The target is a DUF4258 domain-containing protein from Desulfonatronovibrionaceae, possibly one domain of a longer chain. Its binding site is a patch of strands, loops and a little helix, where acidic side chains mix with nonpolar ones.

Target sequence: MSPKPVTIIPIARKKLSQRGVDESMVFETIQEPDQLVEGTKGRAVAQRKYFFDDTIYLLRVVYEEEDNQLTVITGYFTSQVSRYWEEQQHED

The binder is a nanobody, which starts as: QVQLVESGGGLVQAGGSLRLSCAASGFTSRIHEMAWYRQAPGKEREWVAAIGTSFGYTKYADSVKGRFTISRDNAKNTVYLQMNSLKPEDTAVYYCYVLSRGKYWGQGTQVTVSA

Numbering runs sequentially along each chain and follows no antibody scheme. Every structure and verdict here comes from prediction rather than from measurement.

Would you expect R30P to help this binder engage the target? Yes, it is predicted to help greatly. In CDR1, Arg30 forms a salt bridge with target Asp67 and a hydrogen bond to the Glu66 backbone, but sits near the like-charged Lys4. Proline gives up those bonds and still rests against target Glu65 and Glu66. Relief from repulsion, or a stiffer loop, may outweigh the loss. This candidate becomes the running best.

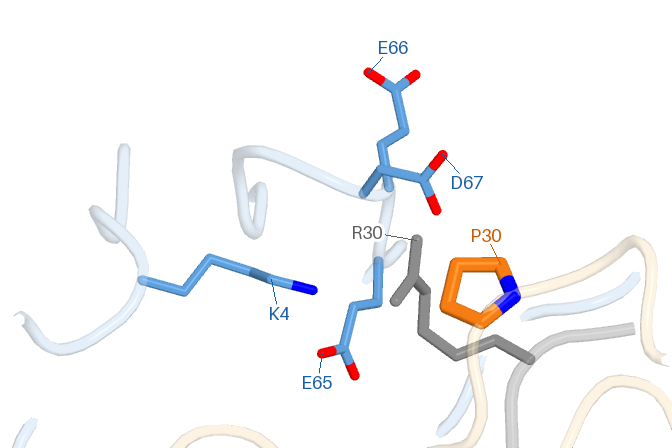
R30P beside target Lys4, Glu65, Glu66 and Asp67, with the old side chain gray, the new one orange and target residues blue. Here and below, any dashes link polar atoms that lie close in one sampled model; a bond that most other predictions lack is treated as absent in the text.

Does H32Y/Y57N enhance predicted binding? No, it reduces it sharply. Binder His32 lies against target Ala44 and hydrogen-bonds to Glu65, while Tyr57 in CDR2 covers target Pro33. The candidate has no reliable placement on the target, and either swap could be responsible.

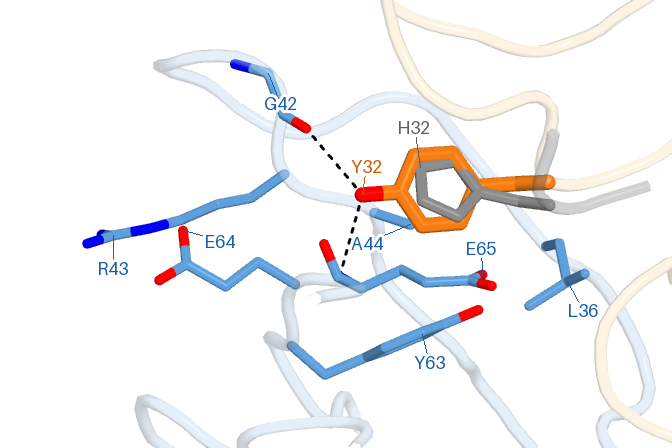
H32Y near target Ala44, Tyr63 and Glu65.

What does H32F/K59Y do to modelled binding strength? It falls steeply, and no dependable complex emerges. Phenylalanine cannot make His32's side-chain hydrogen bond to target Glu65, and tyrosine replaces the flexible lysine that bonds to the backbone of target Asp34. Either loss could matter.

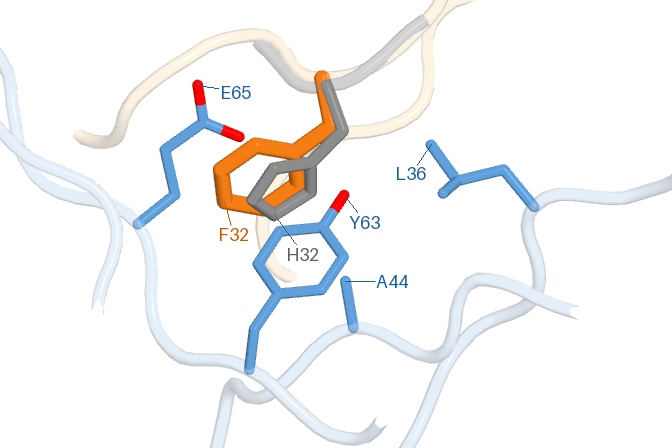
H32F, laid onto the earlier pose, near target Ala44 and Glu65.

Is a colleague's hunch true that L99T/G102S is predicted to bind more poorly than the running best? Yes, far more poorly, with no settled binding position. In CDR3, Leu99 lies across target Leu36, Val37 and Glu38, and the Gly102 backbone bonds to Glu38. Smaller, polar threonine may cover that strand badly, though serine's share is unknown.

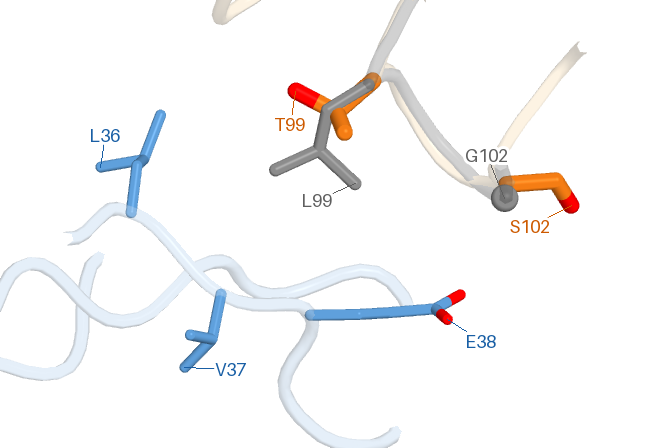
L99T/G102S, laid onto the earlier pose, beside target Leu36, Val37 and Glu38.

For predicted binding, is P30R/S54L an upgrade or a downgrade? A large downgrade, leaving the placement uncertain. It restores the arginine that fared worse at binder position 30 and removes the Ser54 hydroxyl that bonds to target Glu65.

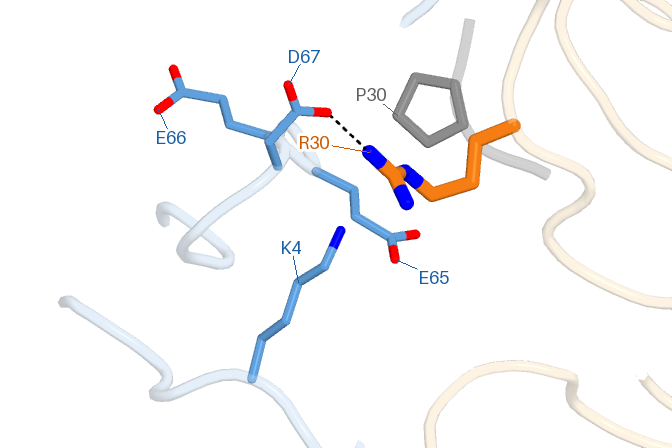
P30R near target Lys4, Glu65, Glu66 and Asp67.

Should Y57L help the binder engage the target? No, it is expected to hinder engagement severely, and no convincing complex forms. This lone swap shows that binder Tyr57 matters. Aromatic rings stack well on proline, and leucine probably cannot reproduce that flat contact with target Pro33.

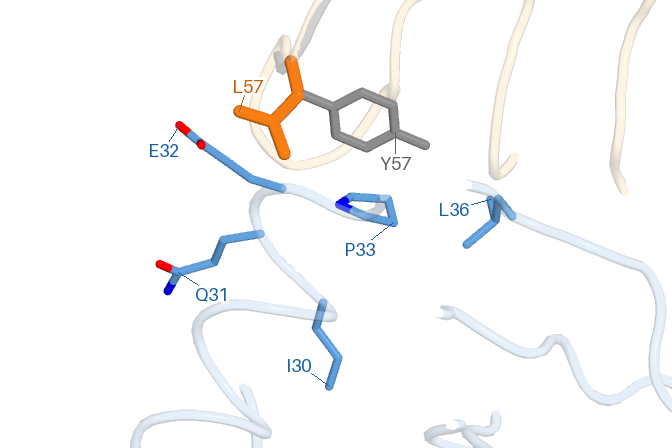
Y57L, laid onto the earlier pose, near target Gln31 and Pro33.

Does H32Y/G102H improve computed binding? Yes, it does. Where histidine touches target Ala44 and Glu65, binder Tyr32 also reaches Tyr63 and Glu64 and bonds to the backbones of Gly42 and Glu65. His102 only grazes target Glu38, replacing glycine's backbone bond. Binder Lys103 gains contact with Glu38, while Ser54 loses its bond to Glu65. Tyrosine's wider reach is a plausible cause, though the swaps are not separated, and Asn57 now looks the likelier problem in H32Y/Y57N. Both swaps enter the running best.

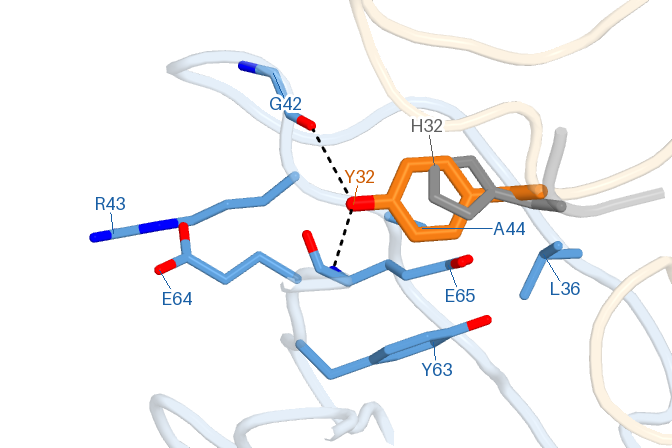
H32Y among target Gly42, Ala44, Tyr63, Glu64 and Glu65.

How does P30T/Y32S affect predicted binding strength? It drops greatly, with no trustworthy pose. Binder Pro30 and Tyr32 both rest on target Glu65. Serine keeps a hydroxyl but is probably too short to span tyrosine's contacts, and threonine may loosen the loop.

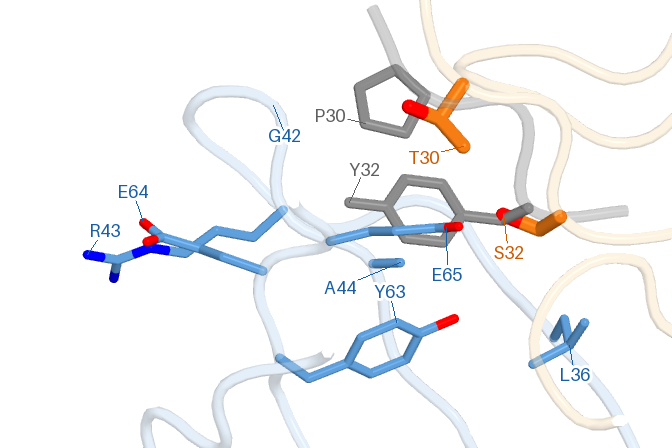
P30T/Y32S near target Ala44, Tyr63 and Glu65.

Would you agree with a colleague who expects P30K/Y32H to bind more weakly than the running best? Yes, it is predicted to be much weaker. Binder Lys30 gains a salt bridge with target Glu65 but brings positive charge back near Lys4. His32 keeps Ala44 and Glu65 while losing Gly42, Tyr63 and Glu64. Neither the salt bridge nor the restored bond from binder Ser54 to Glu65 appears to compensate.

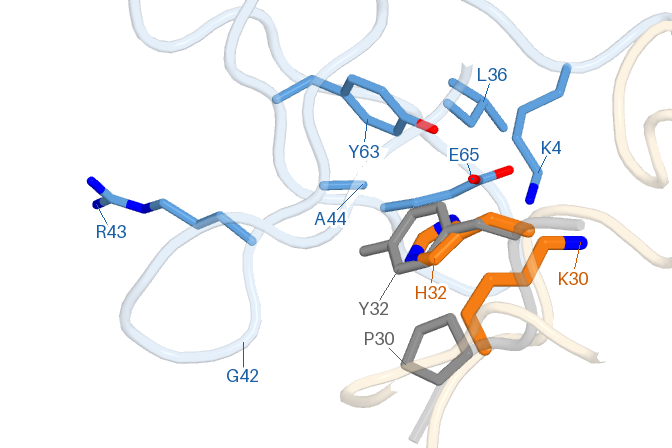
P30K/Y32H near target Lys4, Ala44, Tyr63 and Glu65.

Is Y32R/R101K a step up or down in modelled binding? A long step down. Arginine might seem suited to this acidic surface, yet binder Arg32 keeps only target Ala44 from tyrosine's contacts. In CDR3, Arg101 rests on target Gly42, whereas lysine merely brushes Gly42 and Glu38. The thinner packing at both positions probably explains the decline.

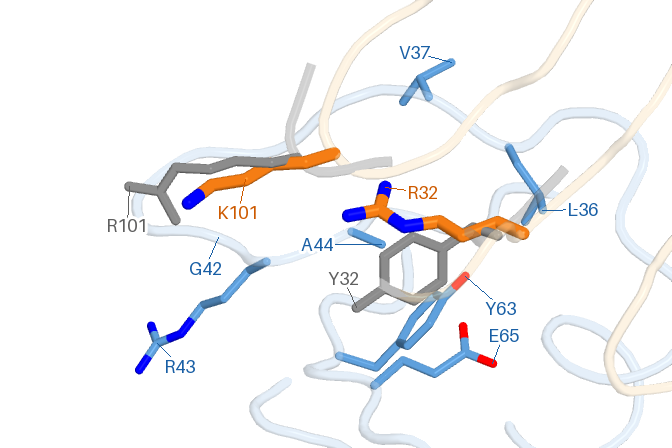
Y32R/R101K near target Gly42, Ala44, Tyr63 and Glu65.

Would you expect S29G/F55Y to aid engagement? Yes, the prediction improves. Binder position 29 makes no lasting target contact with either residue. In CDR2, Phe55 sits against target Pro3, Ile30, Gln31 and Leu70. Tyrosine trades Leu70 for Val6 and adds a hydrogen bond to the Lys4 backbone, while binder Tyr32 loses its bond to Gly42. A ring that both packs and bonds may suit this spot, though glycine could contribute through loop shape. Both swaps join the running best.

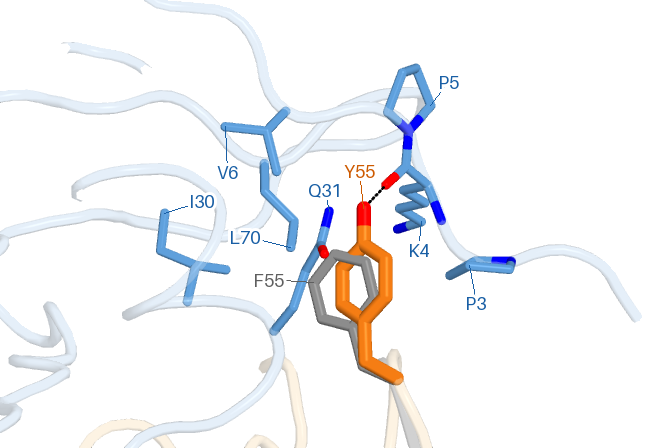
F55Y among target Pro3, Lys4, Val6, Ile30, Gln31 and Leu70.

Does I31T/K59L strengthen predicted binding? No, it weakens it greatly, and the binder finds no clear position. Binder Ile31 only skims target Glu65, while Lys59 now bonds to the Pro33 backbone. Leucine's side chain cannot donate that bond, making it a suspect, but Ile31 could also support its own loop.

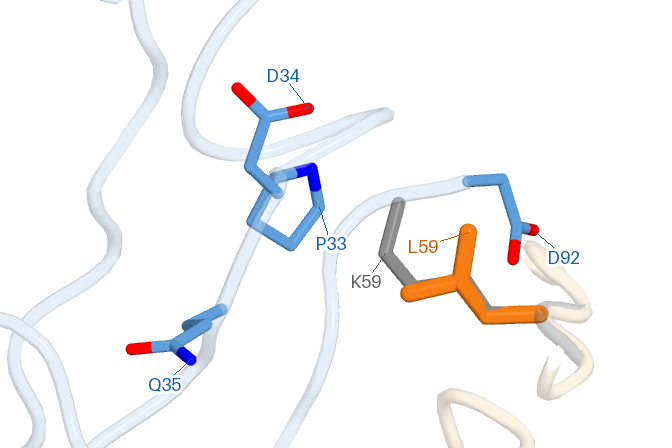
K59L, laid onto the earlier pose, near target Pro33 and Asp34.

What is the impact of Y32W/Y57P on computed binding strength? It decreases heavily, without a credible pose. Tryptophan adds bulk where binder Tyr32 meets target Ala44 and Tyr63 through Glu65. Proline removes the aromatic ring from target Pro33 and may distort CDR2.

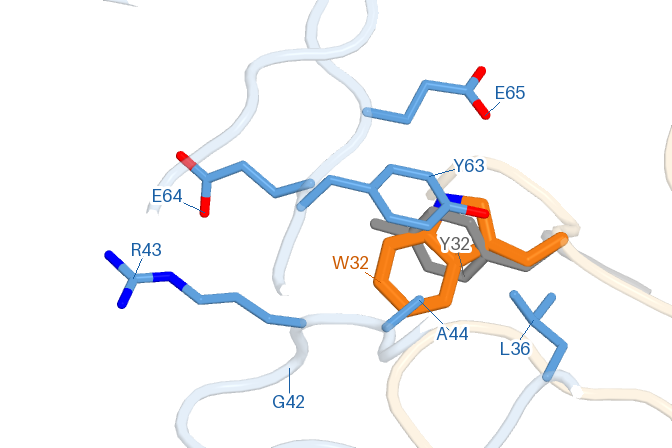
Y32W, laid onto the earlier pose, near target Ala44, Tyr63 and Glu65.

A colleague thinks E33W is predicted to bind more poorly than the running best; is that so? Yes, by a wide margin, and its placement is unresolved. Glu33 in CDR1 lies against target Leu36. A nonpolar ring might seem a good partner for leucine, but tryptophan may be too large here.

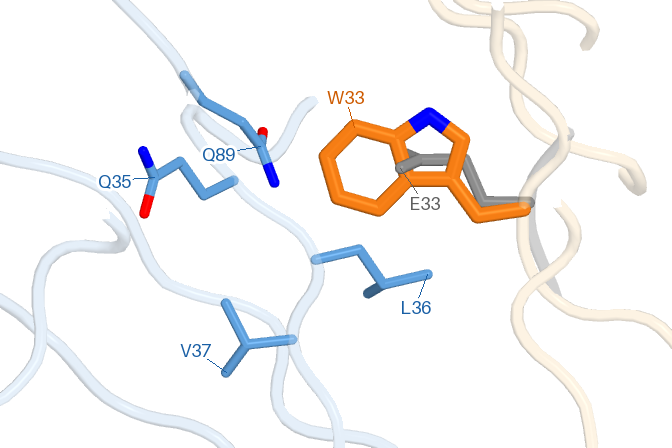
E33W, laid onto the earlier pose, near target Gln35, Leu36 and Val37.

Is Y32W alone an upgrade or a downgrade in predicted binding? A downgrade, though milder than with Y57P. The larger ring keeps target Ala44 and Glu65 and shifts toward Glu38, Gly42 and Arg43, giving up Tyr63, Glu64 and the Glu65 backbone bond. Binder Ser54 gains a bond to the target Lys4 backbone, but Leu99 and His102 lose their contacts with Glu38, suggesting that tryptophan crowds CDR3.

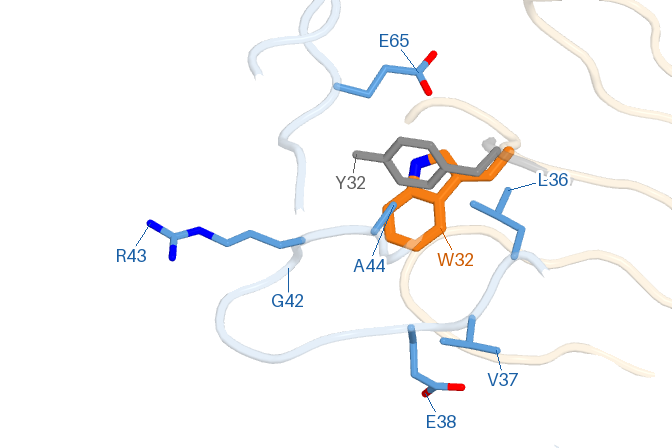
Y32W near target Glu38, Gly42, Arg43, Ala44 and Glu65.

Should E33V help the binder engage? No, it is modelled to hinder engagement badly, with no firm pose. Since small valine fares poorly too, bulk alone cannot be the issue at binder position 33. Glutamate's length or charge may matter, but its contact with target Leu36 does not explain the sensitivity.

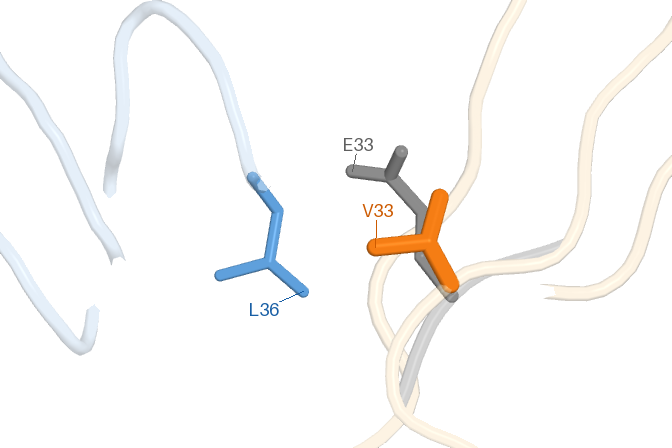
E33V, laid onto the earlier pose, beside target Leu36.

Does P30R/E33S enhance expected binding? No, it reduces it drastically, and no reliable complex appears. The binder loses the proline against target Glu65 and the glutamate against Leu36. Changes at each position have already fared poorly, so serine's own effect is unknown.

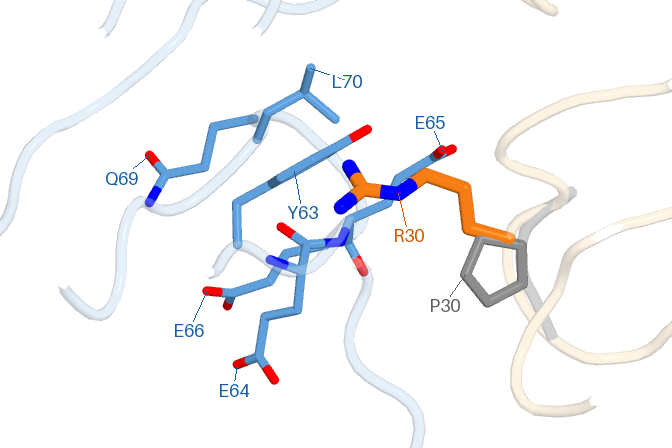
P30R, laid onto the earlier pose, near target Glu64, Glu65 and Glu66.

What happens to predicted binding strength with Y57A/L99G? It declines sharply, and the pose is undetermined. Alanine strips the binder's ring from target Pro33, and glycine removes the side chain covering Leu36, Val37 and Glu38. Losing both patches probably leaves too little packing.

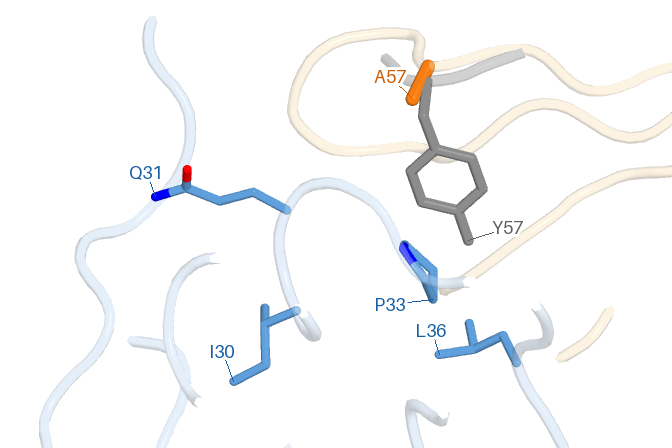
Y57A, laid onto the earlier pose, near target Gln31 and Pro33.

The best design overall carries S29G/R30P/H32Y/F55Y/G102H. It has a confidently modelled interface and is predicted to bind far better than the start.

Final sequence: QVQLVESGGGLVQAGGSLRLSCAASGFTGPIYEMAWYRQAPGKEREWVAAIGTSYGYTKYADSVKGRFTISRDNAKNTVYLQMNSLKPEDTAVYYCYVLSRHKYWGQGTQVTVSA

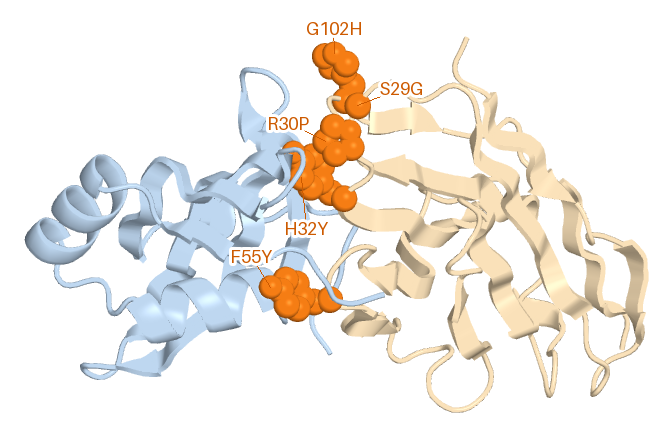
The whole final complex, with the target pale blue, the binder pale orange and the side chains that differ from the start as orange spheres.

Against this target, the predictions favor three binder tyrosines: Tyr32 across target Ala44 and Tyr63 through Glu65, Tyr55 against Pro3, Val6, Ile30 and Gln31, and Tyr57 on Pro33. The first two also bond to the target backbone. They favor proline at binder position 30, glutamate at 33, a hydrogen-bonding lysine at 59 and a nonpolar leucine at 99 over the target's Leu36 strand, though the last two are only ever changed in pairs. The CDR3 tip completes the interface, with Arg101 on target Gly42, His102 bonded to Glu38 and Lys103 paired with Glu86. The predictions argue against positive charge at binder position 30 near target Lys4, tryptophan at 32, replacing Glu33, and removing the ring at 57.